Reshaping a nanobody against a ketosteroid isomerase-like protein

The starting design is a 122-residue nanobody set against a ketosteroid isomerase-like protein from Actinomycetes. All structures and binding effects described here are computed, not measured.

Target sequence: MSGTLQDAFRDGDRMLIQSIYRGHIVGAPHSFAVPMATVLHLRGHRIVSDTDYYNLADLLRQSGLPPTWTPPKG

Starting nanobody: QVQLQESGGGLVQAGGSLRLSCAASGNTDNILATGWYRQAPGKEREFVASIIVDVTTDYADSVKGRFTISRDNAKNTVYLQMNSLKPEDTAVYYCAVIRKVFLGSSSDYDYWGQGTQVTVSS

Predicted starting complex, target first:
């Protein structure tokens, strides 16, 4: 799994990063490339949280998987 | 894997300037943040400066106004311009990176350089 950082901006103690999240689910017919937004919460020089937002339905559709697909348990 | 190589350290008189470089190689597409830390003998490693992507910078209070961090995206290199150096700035300076972990936590520096010595004489 990989991503390409495309844009970033900051407002106060939060920062938004736009990227393209790319990968291929093992066994899936196709690869995926979906937009991702990452919200960072900052405390001074530290990143205290990193939350990724993306469209899972679109990721599964691109991958050729059913909307009910779930990853294998760890 | 990311490999980090610091350079630009040396001996300088108080009041002088140095520019440190942190060149990143290997899998550099996902570097989220680059930071500079320093460690003097007998002391804990301390934060100096950081840059998130190429937008957000932060500095330790002890270096604000004297040090400037910047990033050259084309060269995958981060610089620390150190002006008005004081003997208290004497330390080994390390660069480190946080890589973006997609669908995970990206909160710790997970790769560090070997360090470069900065010595500021009176």
């Amino acid at each position: 799994m990989s991503g390409t950082l495309q844009d970033a901006f900051r407002d106060g103690d939060r920062m938004l990063i736009q990227s393209i999240y790319r990968g291929h689910i093992v066994g899936a017919p196709h690869s995926f490339a979906v937009p991702m937004a990452t919200v960072l919460h900052l405390r001074g020089h530290r990143i205290v949280s990193d939350t990724d937002y993306y469209n899972l339905a679109d990721l599964l559709r691109q991958s050729g998987l059913p909307p009910t697909w779930t990853p294998p348990k760890g | 894997q990311v490999q980090l190589q610091e350079s630009g350290g040396g001996l300088v008189q108080a009041g002088g300037s140095l520019r440190l470089s942190c060149a990143a190689s290997g899998n550099t597409d996902n570097i989220l943040a680059t930071g500079w830390y320093r460690q003097a003998p007998g002391k804990e490693r301390e934060f100096v400066a950081s840059i998130i992507v190429d937008v957000t910078t932060d500095y330790a209070d002890s270096v604000k106004g004297r040090f400037t961090i910047s990033r050259d995206n084309a060269k995958n290199t981060v610089y620390l311009q150190m002006n008005s150096l004081k003997p208290e700035d004497t330390a080994v300076y390390y660069c480190a990176v946080i890589r973006k972990v997609f669908l995970g936590s990206s909160s710790d520096y997970d790769y560090w350089g070997q360090g470069t010595q900065v010595t500021v004489s009176s």

Numbering runs sequentially along each chain, not by an antibody scheme. The nanobody lies across the target's strands. Its CDR1 meets target Gly3, Leu40 and Ile47, while CDR2 covers a largely hydrophobic patch around target Ala8, Met15 and Ile17 and reaches the loop at His45. CDR3 spans target Tyr21, Met36 and the acidic pair Asp50 and Asp52. Each candidate is compared with the working design, the best so far, and substitutions always refer to the nanobody.

The first candidate combines Ser50Asn in CDR2 with Leu103Pro in CDR3. Ser50 grazes target His45, and Leu103 rests against target Tyr21, Met36 and Tyr54, with a backbone hydrogen bond to Asp52. The pair strengthens predicted binding and is carried forward. Asn50 hydrogen bonds to the target's His45 backbone, and Pro103 lies against target Tyr21, Asp52 and Tyr54. The backbones of nanobody Gly104 and Ser106 now bond to target Asp52 and Asp50, respectively. Asparagine's reach and proline's stiffness may both help, but their effects cannot be separated.

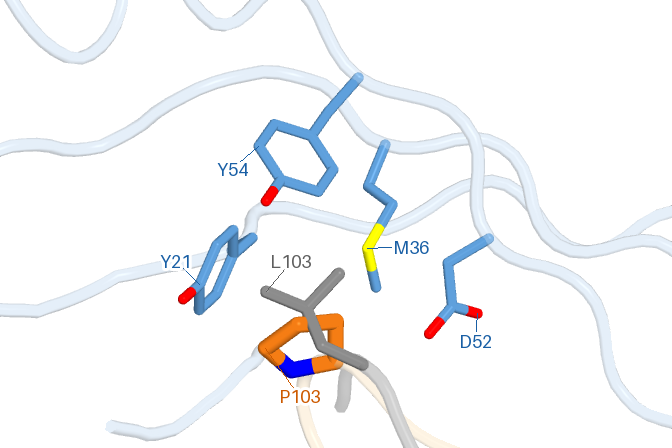
Leu103Pro near target Tyr21, Met36, Asp52 and Tyr54, with the old side chain gray, the new one orange and target residues blue. Each close-up shows one of several predicted models, with close polar atoms joined by dashes; only those that persist from model to model count as bonds in the text.

Ile98Tyr replaces a CDR3 residue that only brushes target Ile47. The model expects binding to fall. Tyrosine contacts target Ile47 and hydrogen bonds to Asp50, but CDR2 loses contacts with target Ala8, Met15 and His45. The bulky ring may gain its local contacts by unseating another loop.

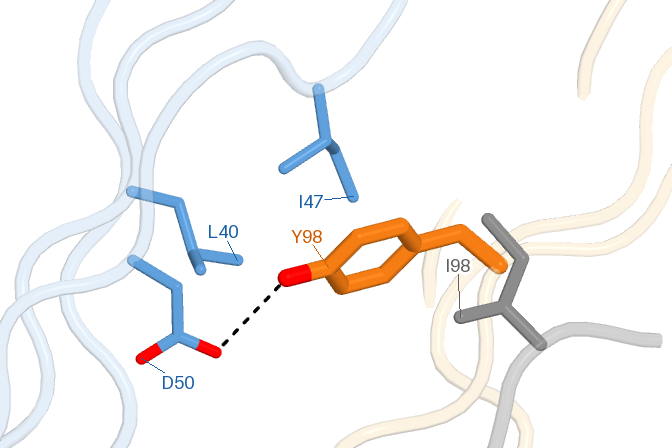
Ile98Tyr near target Leu40, Ile47 and Asp50.

The next candidate pairs Ile31Arg with Phe102Thr. Ile31 skims target Leu5, whereas Phe102 lies across target Ser2, Gly3, Tyr21 and Met36. What follows is a predicted impairment. Arg31 finds no stable partner, Thr102 hardly reaches the target, and nanobody Lys100 loses some packing. A small polar residue probably cannot cover the ring's surface, though arginine may share the blame.

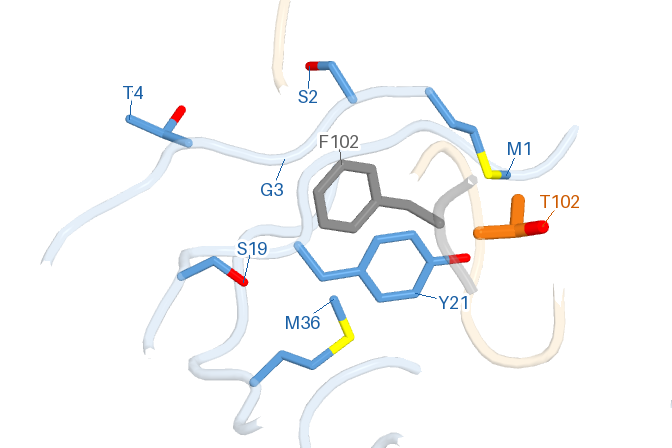
Phe102Thr near target Ser2, Gly3, Tyr21 and Met36.

Pro103Lys and Ser106Asn alter the proline beside target Tyr21 and the serine that hydrogen bonds to target Asp50. In this variant, modelled recognition is far poorer. Neither new residue holds a contact, and nanobody Gly104 loses its bond to target Asp52. This stretch seems to depend on loop shape, since even a lysine near the acidic patch finds no partner.

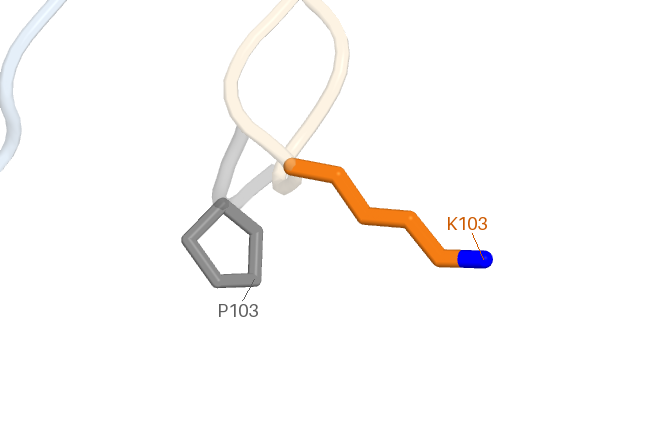
Pro103Lys, with the old binder overlaid on the new pose and no target residue close enough to draw.

Thr56Trp comes with Phe102Gln. Thr56 touches target Arg10 and Met15, and Phe102 covers the patch around target Tyr21. Together they weaken predicted binding. Tryptophan adds target Ala8 and Phe9 to its contacts, but glutamine makes no lasting contact and nanobody Asp58 releases target His45. Losing the ring at 102 is a plausible cause, although tryptophan could also be crowding CDR2.

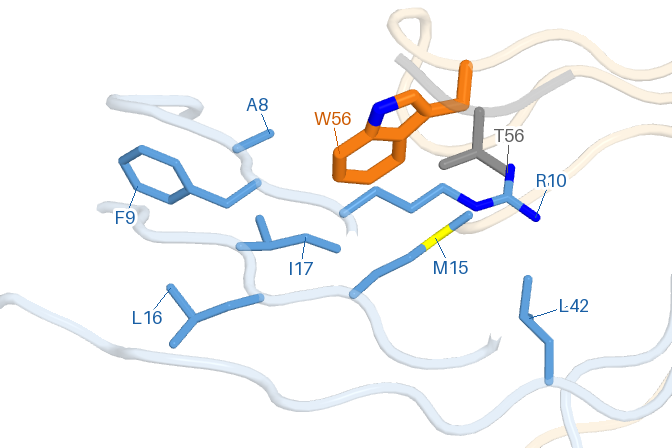
Thr56Trp near target Ala8, Phe9, Arg10 and Met15.

Phe102Tyr adds a hydroxyl to the ring that meets target Ser2, Gly3, Tyr21 and Met36. The model expects binding to hold about level, and the working design keeps phenylalanine. Tyrosine preserves those contacts and adds target Ser19, suggesting that the ring does the work and the hydroxyl is merely tolerated.

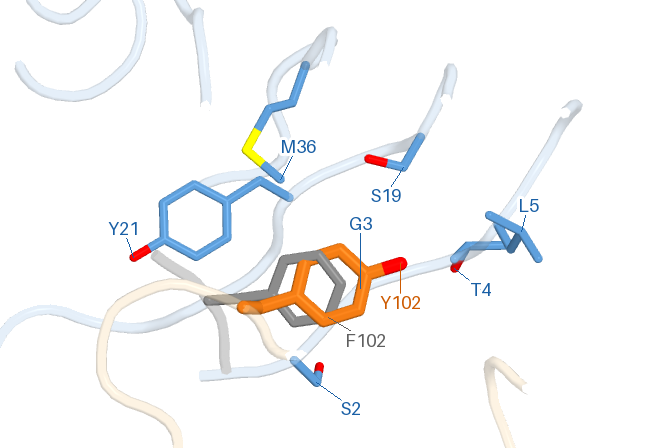
Phe102Tyr near target Ser2, Gly3, Ser19, Tyr21 and Met36.

The nanobody is next changed by Asp29His, at a CDR1 position in faint contact with target Gly3. The computed result is weaker binding. Histidine reaches target Ser2, while nanobody Val53 trades target Ala8 for Leu5 and nanobody Lys100 loses packing against target Thr38 and Asp50. A small shift in seating may outweigh the new peripheral contact.

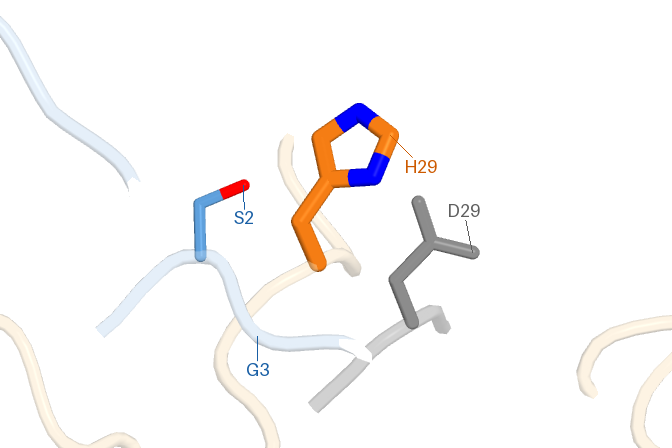
Asp29His near target Ser2 and Gly3.

Asn50Leu and Ile98Leu replace the asparagine bonded to the target's His45 backbone and the isoleucine just within reach of target Ile47. Predicted recognition is much poorer. Leu98 settles against target Ile47, but Leu50 scarcely meets target His45, and nanobody Asp58 loses hold of it too. Leucine's side chain cannot hydrogen bond, which may leave this loop unanchored, though neither substitution is tested alone.

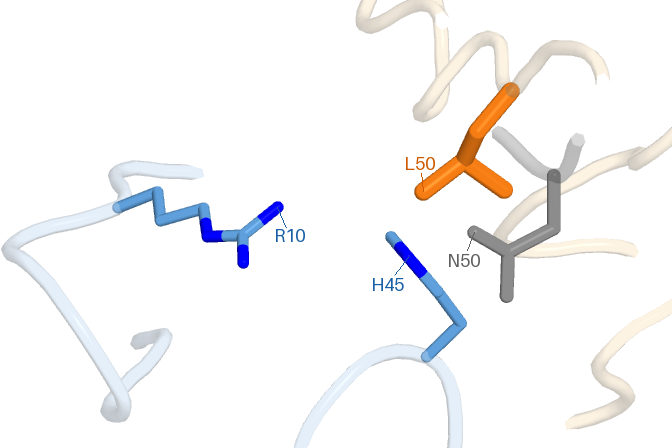
Asn50Leu near target Arg10 and His45.

Val55Leu is paired with Pro103Val. Val55 sits against target Ala8 and Met15, and Pro103 against target Tyr21, Asp52 and Tyr54. The pair lowers predicted affinity. Leu55 additionally reaches target Phe9, and Val103 keeps both tyrosines, but the backbone bonds from nanobody Gly104 and Ser106 to the aspartates disappear. Those bonds arrived with proline, so its ring may help position them.

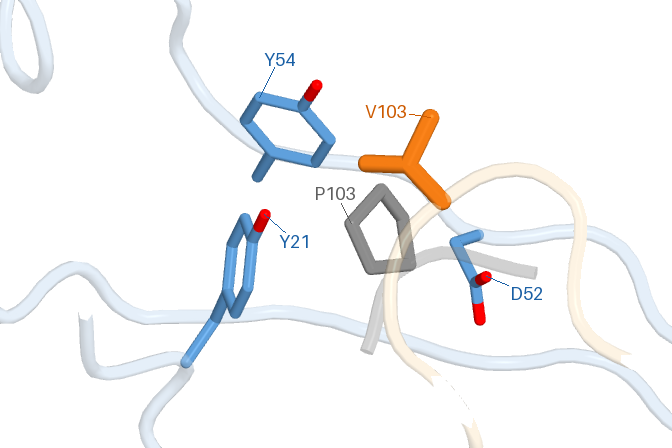
Pro103Val near target Tyr21, Asp52 and Tyr54.

Val53Met lengthens a CDR2 side chain that touches target Ala8 and Ile17. The model expects binding to rise, and Met53 joins the working design. Methionine keeps both contacts and extends to target Leu5, Asp7 and Met15. Its flexible, nonpolar chain probably fills space that valine leaves open, and as a lone substitution it can take the credit.

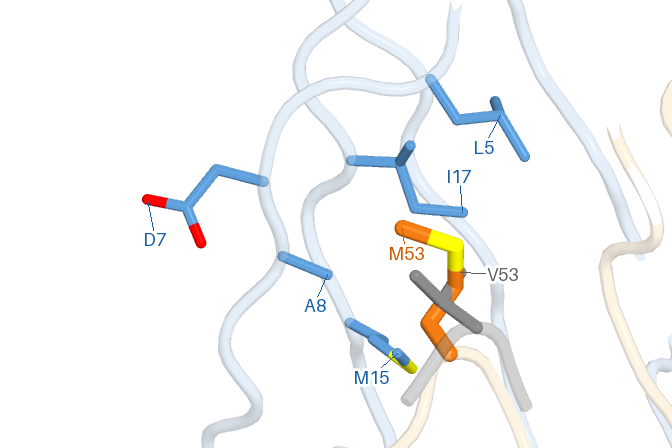
Val53Met near target Leu5, Asp7, Ala8, Met15 and Ile17.

Phe102Leu and Ser106Thr come next. Phe102 now also touches target Leu5 and Ser19, and Ser106 bonds to target Asp50 through both backbone and side chain. The predicted consequence is impaired binding. Both replacements make only glancing contact, and the bonds from position 106 vanish. Leucine may lack the flat face needed, and threonine's extra methyl may disturb the loop.

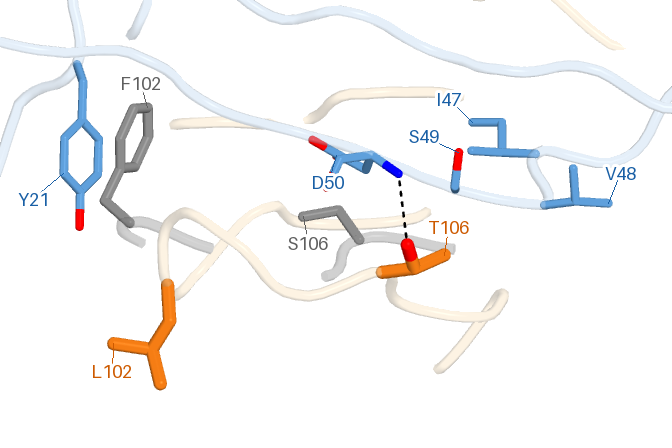
Phe102Leu and Ser106Thr near target Tyr21, Ile47 and Asp50, with the old binder overlaid on the new pose.

Asn50Tyr accompanies Lys100His. Asn50 bonds to the target's His45 backbone, while Lys100 touches target Leu5 and Thr38 and forms salt bridges with Asp50 and Asp52. Modelled recognition is far poorer. The nanobody shifts, Tyr50 leans on target His45 without the bond, and Phe102 loses part of its patch. His100 still hydrogen bonds to both aspartates, but a shorter, mostly neutral side chain is probably a poor stand-in for lysine. Either substitution could drive the shift.

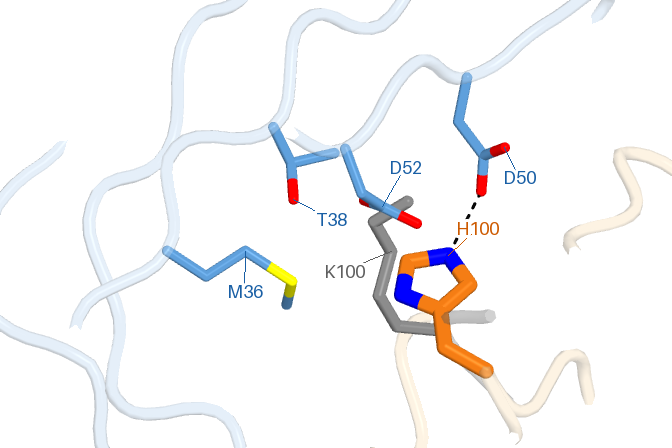
Lys100His near target Thr38, Asp50 and Asp52, with the old binder overlaid on the new pose.

Asn30Ser shortens a CDR1 residue that hydrogen bonds to the backbone of target Gly3 and Leu5. It strengthens predicted binding and is kept. Serine itself makes little contact, but nanobody Asp29 gains a backbone-to-backbone hydrogen bond with target Leu5, and nanobody Leu32 closes against the same leucine. The smaller side chain apparently lets the loop settle along the strand.

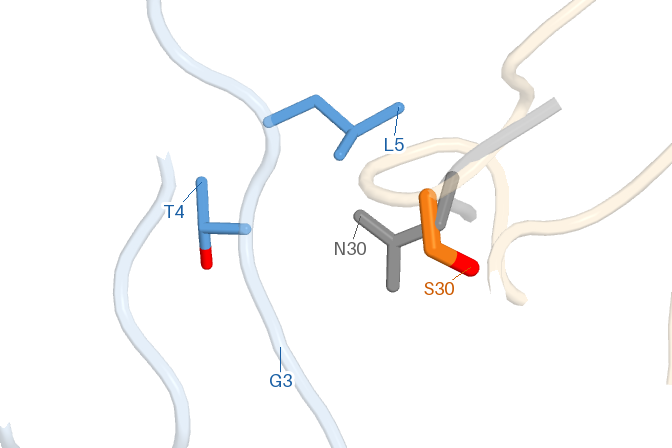
Asn30Ser near target Gly3, Thr4 and Leu5.

Met53Val and Pro103Gly remove the methionine spanning target Leu5, Asp7, Ala8 and Ile17 and the proline against target Tyr21 and Asp52. The model expects binding to fall sharply. Valine retains only target Ala8 and Ile17, and CDR1 loses its new contacts with target Leu5. Gly103 makes a backbone bond to target Asp52 but offers no packing. Undoing an earlier gain while loosening CDR3 probably compounds the cost.

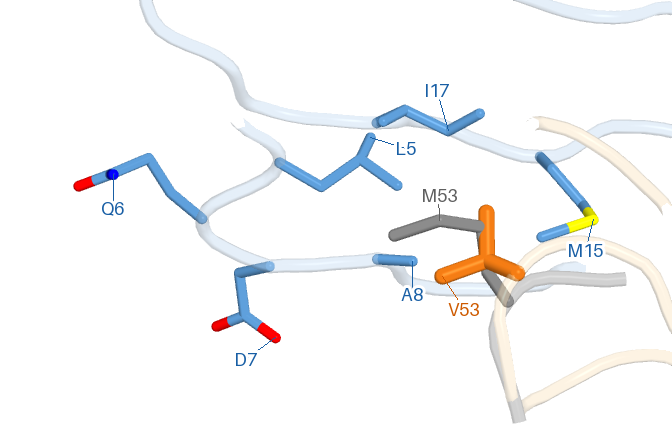
Met53Val near target Leu5, Asp7, Ala8 and Ile17.

The nanobody is then changed by Asp58Ser and Val101Asn. Asp58 touches target His45 and bonds to its backbone, while Val101 grazes target Asp52. What follows is a predicted enhancement, and both enter the working design. Ser58 stays against target His45 without the bond, Asn101 remains marginal, and nanobody Ser106 loses its side-chain bond to target Asp50. The contacts do not explain the gain.

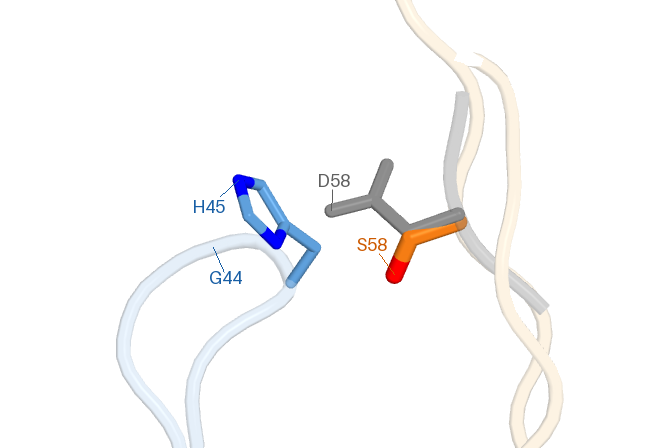
Asp58Ser near target Gly44 and His45.

Lys100Thr replaces the residue that runs along target Leu5 and Thr38 and pairs with Asp50 and Asp52. Predicted recognition is drastically poorer. The model can no longer place the nanobody with confidence, so no new contacts can be trusted. Threonine lacks both length and charge, which points to lysine as a central anchor.

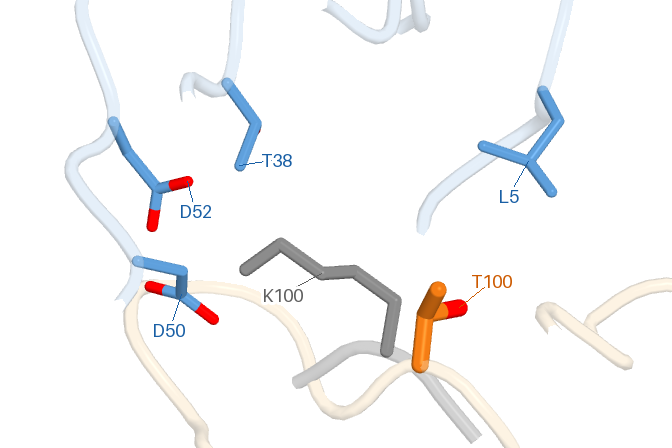
Lys100Thr with target Leu5, Thr38, Asp50 and Asp52.

Phe102Ile exchanges the ring spread over target Ser2, Gly3, Leu5, Ser19, Tyr21 and Met36 for a branched side chain. It weakens predicted binding. Isoleucine touches only target Met1 and Tyr21, and nanobody Ser106 loses its backbone bond to target Asp50. Hydrophobicity alone seems insufficient, since only tyrosine has matched phenylalanine here.

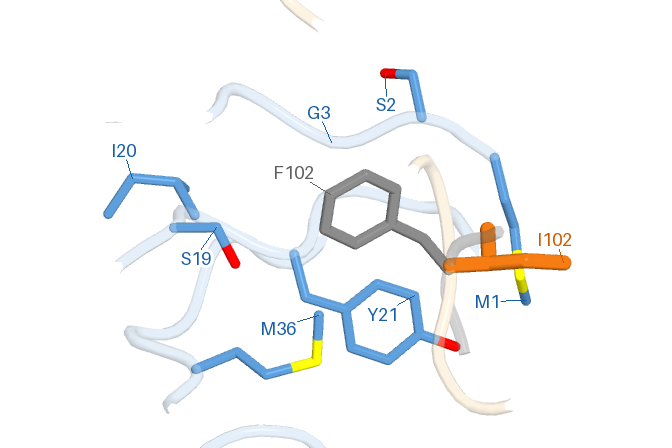
Phe102Ile near target Met1, Ser19, Tyr21 and Met36.

Ser58Lys replaces the small residue resting against target His45. The model expects binding to fall steeply. Lysine touches target Gly44 and His45 but brings its positive charge close to target Arg10, and the CDR3 backbone bonds to both aspartates are lost. Repulsion is a likely cause, though charge cannot be the whole story at this position, since the design improved when aspartate gave way to serine alongside Val101Asn.

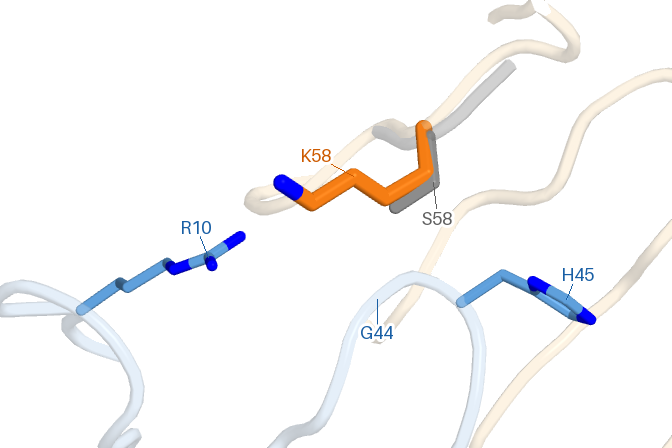
Ser58Lys near target Arg10, Gly44 and His45.

The best design overall carries Asn30Ser, Ser50Asn, Val53Met, Asp58Ser, Val101Asn and Leu103Pro. It is predicted to bind far better than the starting nanobody, with a confidently modelled interface.

Final nanobody: QVQLQESGGGLVQAGGSLRLSCAASGNTDSILATGWYRQAPGKEREFVANIIMDVTTSYADSVKGRFTISRDNAKNTVYLQMNSLKPEDTAVYYCAVIRKNFPGSSSDYDYWGQGTQVTVSS

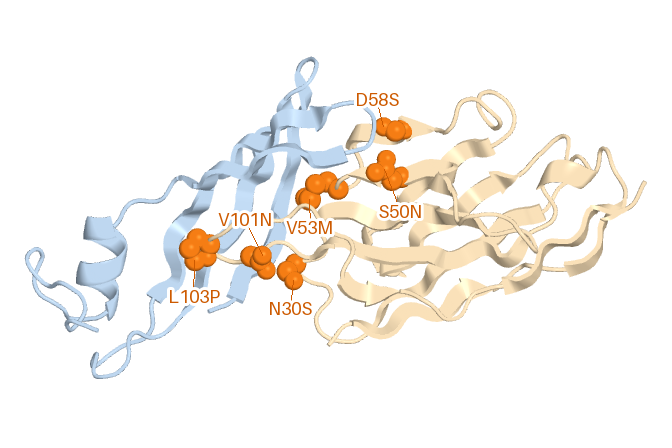
The whole final complex, with the target pale blue, the nanobody pale orange and side chains that differ from the start as orange spheres.

Against this target, the predictions favor a long, positive side chain at nanobody position 100, where lysine pairs with target Asp50 and Asp52, and an aromatic ring at 102 over target Tyr21 and Met36. They favor a flexible hydrophobic residue at 53, where methionine spans target Leu5 to Ile17, and a small one at 30, where serine seems to let CDR1 approach target Leu5. Nanobody Leu32, Ile52 and Val55 complete the hydrophobic contact. On evidence from paired substitutions, they also favor Asn50 facing the target's His45 backbone, a small serine at 58, and Pro103 with Ser106 to present the CDR3 backbone to the aspartates.

The predictions argue against a positive charge at 58 near target Arg10, nonaromatic residues at 102, shorter uncharged ones at 100, and rings at 29 or 98. A new contact appears worthwhile only when the rest of the nanobody stays well seated.